The surface covered by the binder is a sheet of β-strands, with its connecting loops and neighbouring helices, on a DUF1652 domain-containing protein from Pseudomonas. The binder is a nanobody of 119 residues, numbered sequentially along the chain rather than by an antibody scheme. All structures and effects on binding described here come from computation, and none has been measured.

The target sequence is: MFLSALELRNIIESSFLPKRCQCTLTPELSMTIKVYSDRETDHLDLIKTGIDAKHLNGCREINELITELREDMQKRADVQPLHPDRKAL

The starting nanobody is: QVQLQESGGGLVQAGGSLRLSCAASGSLSSINELGWYRQAPGKLRELVAAITRSGSAAYADSVKGRFTISRDNAKNTVYLQMNSLKAEDTAVYYCNAERWTPDGTIEYWGQGTQVTVSS

In silico complex, binder last:
Amino acid sequence: MFLSALELRNIIESSFLPKRCQCTLTPELSMTIKVYSDRETDHLDLIKTGIDAKHLNGCREINELITELREDMQKRADVQPLHPDRKAL
Amino acid sequence: QVQLQESGGGLVQAGGSLRLSCAASGSLSSINELGWYRQAPGKLRELVAAITRSGSAAYADSVKGRFTISRDNAKNTVYLQMNSLKAEDTAVYYCNAERWTPDGTIEYWGQGTQVTVSS
Repeated sequence: MFLSALELRNIIESSFLPKRCQCTLTPELSMTIKVYSDRETDHLDLIKTGIDAKHLNGCREINELITELREDMQKRADVQPLHPDRKAL
Repeated sequence: QVQLQESGGGLVQAGGSLRLSCAASGSLSSINELGWYRQAPGKLRELVAAITRSGSAAYADSVKGRFTISRDNAKNTVYLQMNSLKAEDTAVYYCNAERWTPDGTIEYWGQGTQVTVSS
């Protein structure tokens, strides 16, 4: 199954509603995904980058990516850093 | 309408540090997000760090804990502090600015600055 760049972006971005998600592609098909907190803020929950979109050519691959992103967001929400100065990022 | 100029790249020994700077022409007040991307030869370009207008920052997993993005609005400048550098951090680093509009995102890019990390 082949998807246009617009179709791929629409699928990914809609998978995170109501959160705003921005999916961008370079001409070399390098994909970057940014997920922001809900509608009212510009707080950045997650970035995923350097994704080779040439391999996102089916529902399974796209679902695996979305699952990984959701898991990464959940890990950030569940874990409190123990680092005392909070300056390490 | 926004022009970006990177500086601070160079050759550094593994374990060392560099600070990249990106100076903007004009005000960053219309810019919703600033970021640093990198691209090594033969590799895909990747977003390394981003910081929003409100100051919320996020990082690629490969650089978390080593890199810090920050901005100085008075100087119209965004910074990337890179610590504990590794050979795999070798790349051209690009500054990026985004303006969000109802019709989409307008992007501005710098020309890039080379970072080379020697073993």

Initially, binder Glu33 in CDR1 forms a salt bridge with target Lys34, CDR2 hydrogen-bonds to target Asp42, and CDR3 lies against target Arg20, Gln22 and Tyr36. Framework residues cover target Ser30, Thr32 and Thr49. Each mutant is built from, and compared with, the best design so far, termed the incumbent. All replacements are in the binder.

Asn32→Ser in CDR1, with Thr101→Asn and Glu107→Gln in CDR3, is predicted to be beneficial. Ser32 gives up a faint contact with target Asp42, the backbone of Asn101 gains a hydrogen bond to target Arg9, and Gln107 brushes the target from Thr24 to Pro27. The nanobody also shifts: its Glu33 loses a hydrogen bond to target Tyr36, while its framework gains a salt bridge to target Glu28 and a hydrogen bond to target Thr49. Credit cannot be apportioned, and all three replacements enter the new incumbent.

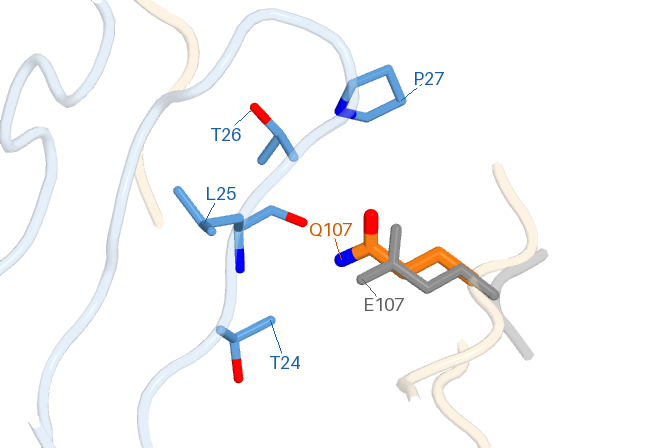
Glu107→Gln beside target Thr24 to Pro27, with the old binder laid onto the new pose, the old side chain gray, the new one orange and target residues blue. Throughout, dashed lines are the polar contacts of just the one model drawn; only those that persist from model to model count as bonds in the text.

The CDR3 mutant Pro102→Phe, Asp103→Glu and Thr105→Arg gives a large predicted loss and is discarded. Arg105 pairs with target Glu13 but also approaches the like charge of target Arg9. Light contacts from positions 102 and 103 to the target's Leu6 and Arg9 disappear, as does the hydrogen bond from binder Asn101. The new salt bridge apparently cannot compensate.

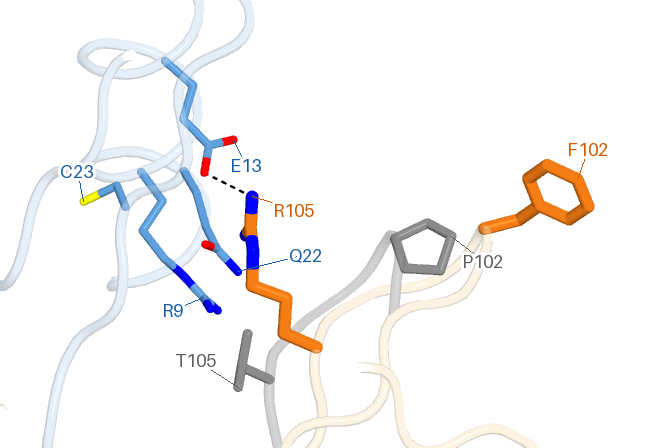
Thr105→Arg and Pro102→Phe with target Arg9, Glu13 and Gln22.

With Ala58→Gln in CDR2 and Trp100→Ser and Asp103→Leu in CDR3, predicted affinity decreases sharply, so the incumbent stands. No reliable binding mode emerges. Serine presumably cannot match the broad ring that rested on target Gln22, and glutamine may crowd target Leu44 and Ile47, which alanine only grazed.

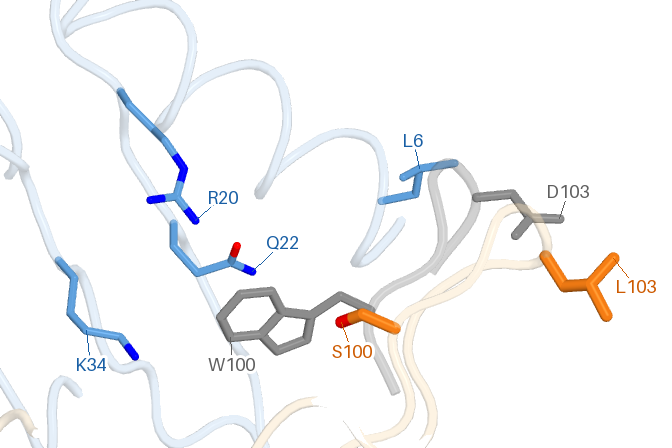
Asp103→Leu and Trp100→Ser, overlaid on the earlier pose, with target Leu6, Arg20, Gln22 and Lys34.

Combining Tyr59→Met in CDR2 with Pro102→Gly and Thr105→Trp is expected to hurt considerably, and the mutant is dropped. Trp105 lies against target Gln22 and bonds through its backbone to target Arg9, but Met59 and Gly102 hold no stable contact. The nanobody moves, breaking the bonds from its Glu46 to target Thr49 and from its Asp61 to target Arg76. A local gain thus seems to be outweighed elsewhere.

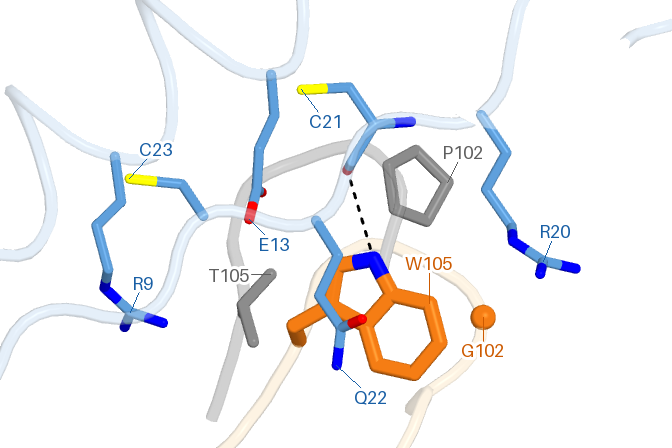
Thr105→Trp and Pro102→Gly, with the old binder laid onto the new pose, near target Arg9, Glu13 and Gln22.

Ser56→Asp in CDR2, Pro102→Asn and Gln107→Leu together are predicted to diminish binding greatly and are not kept. Ser56 hydrogen-bonded to target Asp42, whereas aspartate sets one negative charge against another. Leu107 settles on target Thr24, but Asn102 makes no lasting contact, and the hydrogen bonds from binder Glu46 and Asn101 are lost.

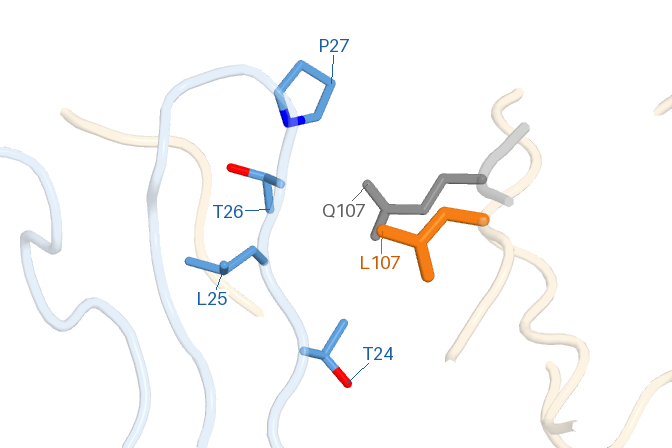
Gln107→Leu beside target Thr24 to Pro27.

For Ser56→Leu, Tyr59→Trp and Gly104→Tyr, the last in CDR3, the predicted effect is deleterious, and the incumbent remains. Leu56 exchanges the hydrogen bond to target Asp42 for contact with target Tyr36, Asp42 and His43. Trp59 reaches target Pro84, Tyr104 only skims target Arg9, and the backbone bond to that arginine passes from binder Asn101 to Asp103. The added bulk appears to bring no net advantage.

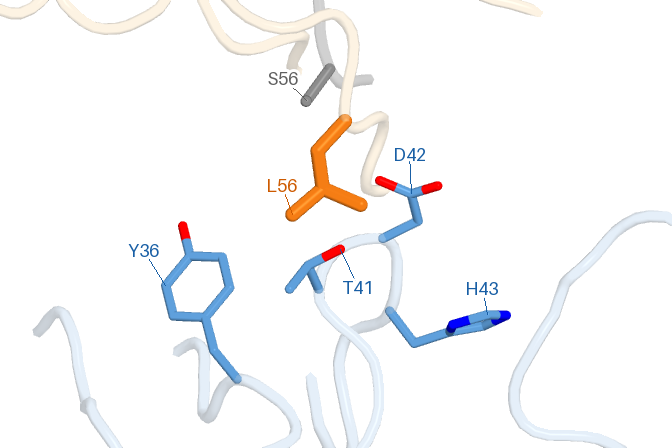
Ser56→Leu with target Tyr36, Asp42 and His43.

Leu34→Met in CDR1, Trp100→Asp and Gly104→Leu produce a steep predicted loss and are set aside. Binder position 34 has no persistent target contact either way, and Leu104 stays marginal to target Arg9. Asp100 surrenders the tryptophan's contact with target Gln22, and binder Ser56 and Asn101 lose their hydrogen bonds. These losses plausibly outweigh the restored bond between binder Glu33 and target Tyr36.

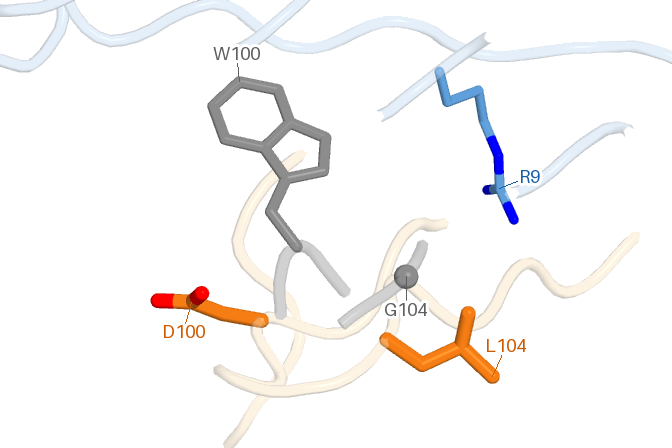
Trp100→Asp and Gly104→Leu near target Arg9, with the old binder laid onto the new pose.

Ser56→Thr, Tyr59→Lys and Trp100→Phe are together predicted to boost binding, and this mutant becomes the incumbent. Threonine retains the hydroxyl that can bond to target Asp42, phenylalanine keeps a ring against target Gln22, and Lys59 grazes target Ile47 as tyrosine did. The interactions are therefore conserved, but they reveal neither the cause of the gain nor the replacement responsible.

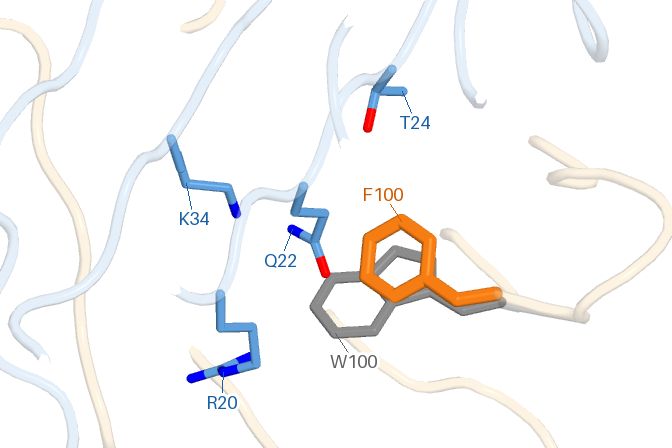
Trp100→Phe with target Arg20, Gln22, Thr24 and Lys34.

Glu98→Asn in CDR3, made alone, is expected to help and is carried forward. The glutamate's initial salt bridge with target Lys34 is already absent in the incumbent, and both side chains only brush target Thr24. Binder Gln107, however, gains a hydrogen bond to the backbone of target Leu25. Removing a charge with no target partner, or shortening the side chain, may let CDR3 settle against this strand.

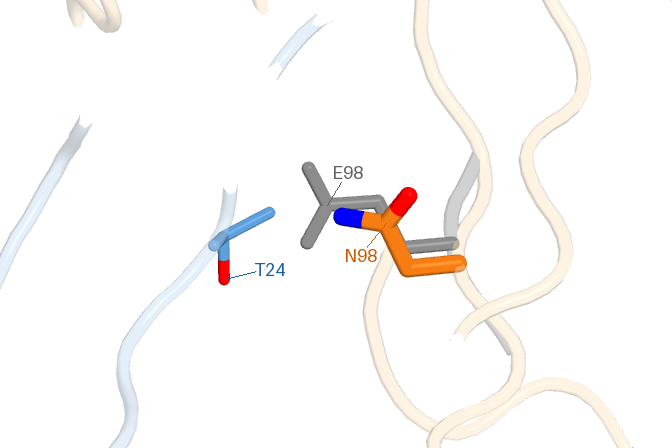
Glu98→Asn beside target Thr24.

Glu33→Lys, Ala58→Gly and Thr105→Ser are predicted to be strongly deleterious, leaving the incumbent in place. The complex can no longer be modelled with confidence. Lys33 would face target Lys34 with a like charge where there was a salt bridge, although changing Thr105, now hydrogen-bonded to target Arg9, or removing the methyl group at position 58 may contribute.

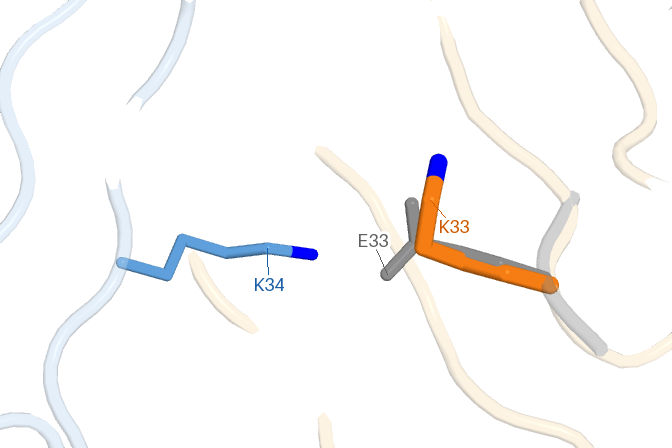
Glu33→Lys, overlaid on the earlier pose, with target Lys34.

Under Glu33→Tyr, Gly104→Ala and Thr105→Leu, predicted affinity falls markedly, and the mutant is rejected. Its placement is uncertain, but tyrosine lacks the charge to pair with target Lys34, and leucine lacks a hydroxyl to offer target Arg9.

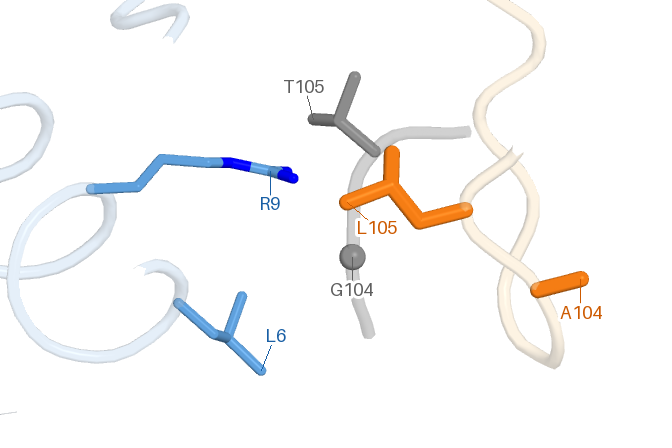
Thr105→Leu and Gly104→Ala, overlaid on the earlier pose, with target Leu6 and Arg9.

The mutant Thr56→Arg, Phe100→Tyr and Gln107→Ile shows a large predicted loss, with no dependable binding mode, and is abandoned. Arginine could in principle pair with target Asp42 but may be too long for the site. Tyrosine adds a hydroxyl to the ring lying on target Gln22 and Thr24, and isoleucine removes the amide that can bond to the backbone of target Leu25.

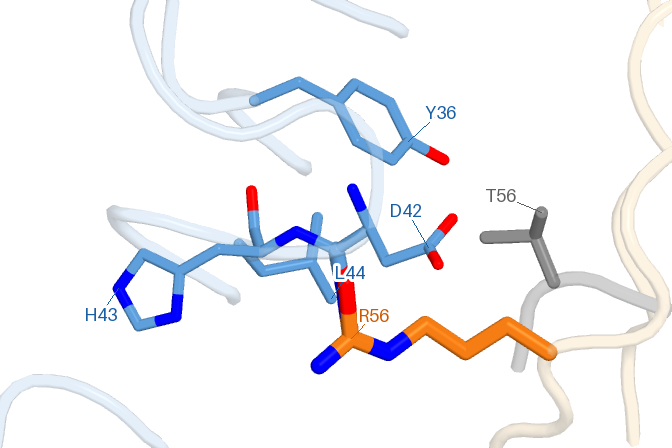
Thr56→Arg with target Tyr36, Asp42, His43 and Leu44.

On its own, Thr56→Asn is predicted to be neutral, so threonine stays. Asparagine remains against target Asp42 but loses the hydrogen bond. That bond therefore seems dispensable when a compact, uncharged polar residue fills the position.

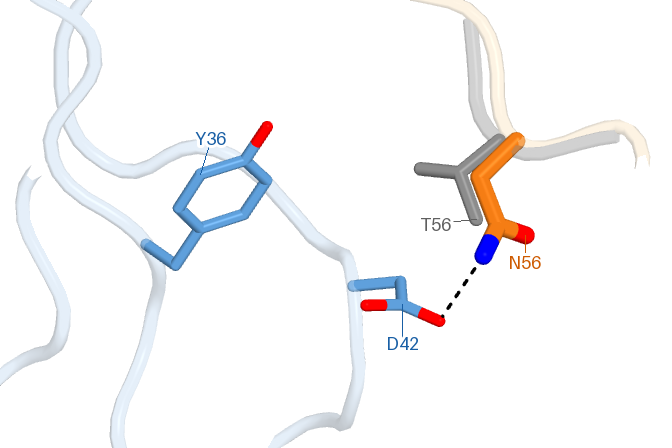
Thr56→Asn with target Tyr36 and Asp42.

Glu33→Val, Phe100→Leu and Thr105→Ser are expected to hurt badly and are not retained. No trustworthy complex is obtained. Valine cannot form the salt bridge to target Lys34, and leucine may cover target Gln22 and Thr24 less well than a flat ring.

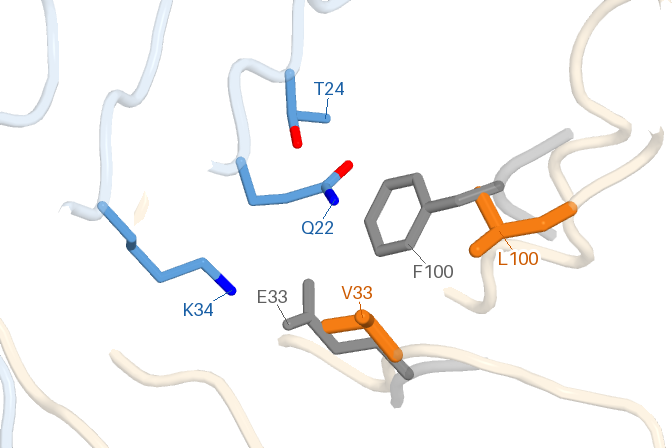
Phe100→Leu and Glu33→Val, overlaid on the earlier pose, with target Gln22, Thr24 and Lys34.

The single replacement Glu33→Met is predicted to diminish binding severely, and glutamate is kept. Methionine is of similar length but uncharged, and this change suffices to leave the nanobody without a reliable placement. The salt bridge to target Lys34 thus appears to anchor the interface, which could account for the other losses involving this position.

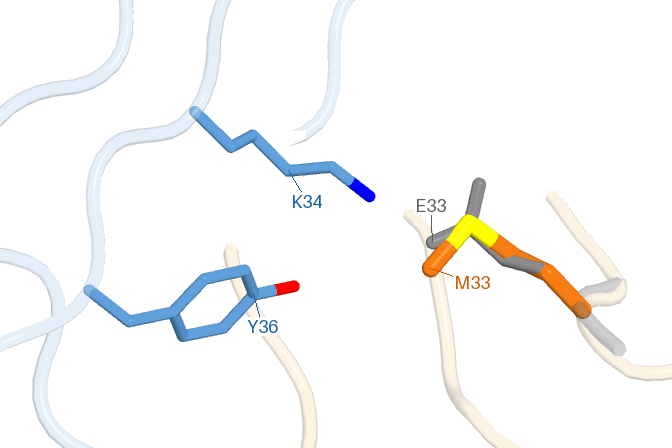
Glu33→Met, overlaid on the earlier pose, with target Lys34 and Tyr36.

Glu33→Ser, Gly104→Pro and Gln107→Arg bring a heavy predicted loss, and the incumbent is unchanged. The binding mode is again unresolved. Without the charge opposite target Lys34, little can be inferred about proline near target Leu6 and Arg9 or arginine beside target Leu25.

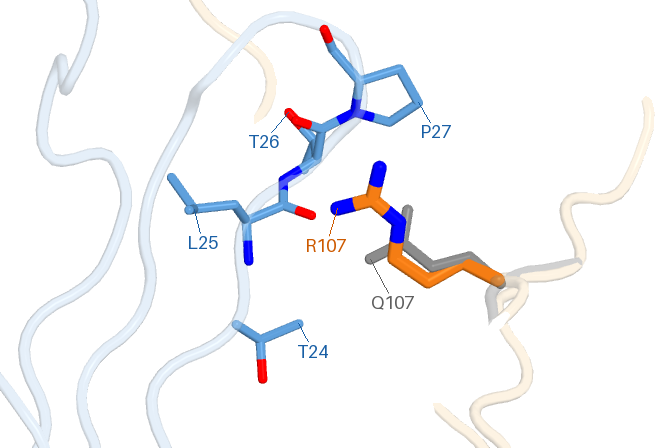
Gln107→Arg, overlaid on the earlier pose, beside target Thr24 to Pro27.

With Thr56→Phe, Lys59→Ser and Phe100→Thr, predicted affinity decreases substantially, and none is adopted. Phe56 spreads over target Tyr36 and Asp42 to Leu44 without the hydrogen bond, while Ser59 still skims target Ile47. Thr100 loses contact with target Gln22 and Thr24, and binder Asn101, Thr105 and Gln107 all lose their hydrogen bonds. The ring at position 100 may therefore help seat the whole of CDR3.

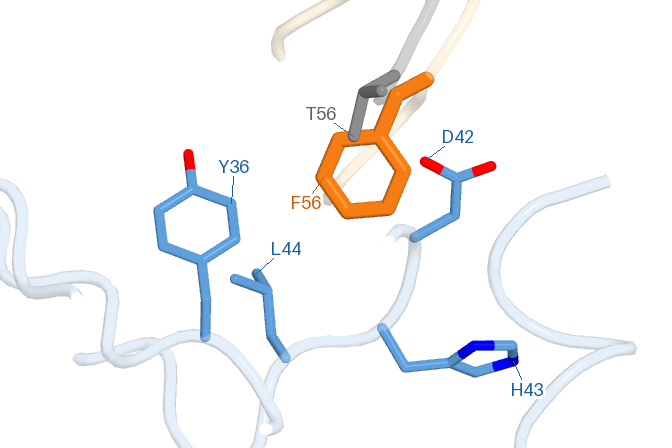
Thr56→Phe with target Tyr36, Asp42, His43 and Leu44.

Glu33→Gly, Ala58→Val and Asp103→Trp are predicted to be highly deleterious and are discarded. The nanobody cannot be placed with assurance. Losing the salt bridge could explain this by itself, obscuring any effect of added bulk near target Leu44 and Ile47 or near target Leu6.

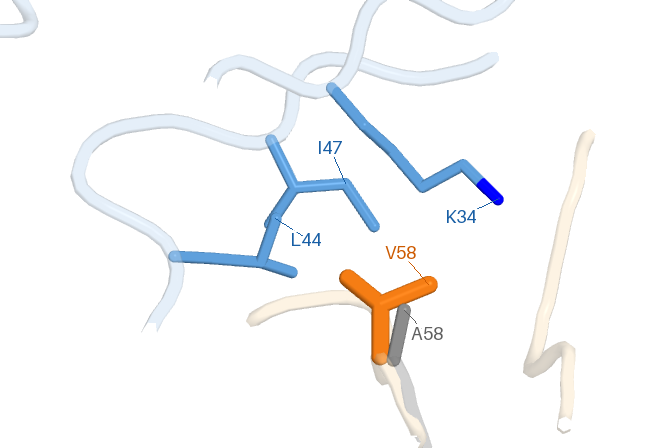
Ala58→Val, overlaid on the earlier pose, with target Lys34, Leu44 and Ile47.

The best design overall carries Asn32→Ser, Ser56→Thr, Tyr59→Lys, Glu98→Asn, Trp100→Phe, Thr101→Asn and Glu107→Gln. Its interface is modelled with confidence, and its predicted binding is far better than that of the starting nanobody.

Its sequence is: QVQLQESGGGLVQAGGSLRLSCAASGSLSSISELGWYRQAPGKLRELVAAITRSGTAAKADSVKGRFTISRDNAKNTVYLQMNSLKAEDTAVYYCNANRFNPDGTIQYWGQGTQVTVSS

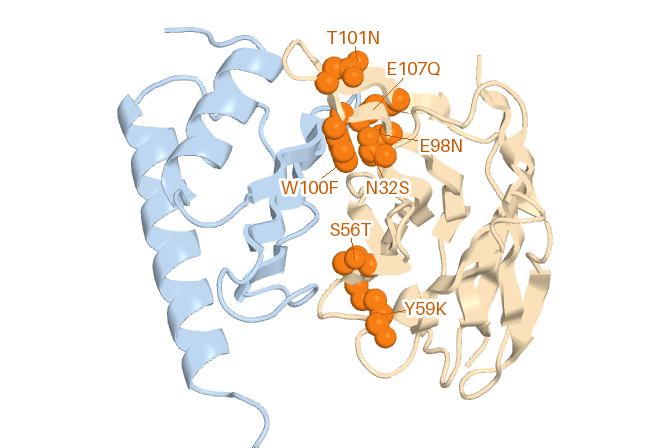
The final complex, with the target pale blue, the binder pale orange and side chains that differ from the start shown as orange spheres.

The predictions most clearly favor glutamate at binder position 33, opposite target Lys34. They also favor a compact, uncharged polar residue at 56 beside target Asp42, and asparagine over glutamate at 98. With support only from combined replacements, they favor phenylalanine at 100 over target Gln22 and Thr24, Asn101 and Thr105 bonding to target Arg9, and Gln107 bonding to the backbone of target Leu25. The binder's framework completes the interface: Tyr37 and Trp109 cover target Thr26, Leu44 and Leu47 lie on target Ser30 and Thr32 respectively, Glu46 bonds to target Thr49, and Asp61 pairs with target Arg76.

The main thing to avoid is losing the negative charge at binder position 33. More tentatively, the predictions disfavor charge or bulk at 56, loss of the ring at 100, a positive charge near target Arg9, and replacement of binder Ala58, Pro102 or Gly104. Larger side chains that add local contacts repeatedly accompany predicted losses when existing polar interactions are given up.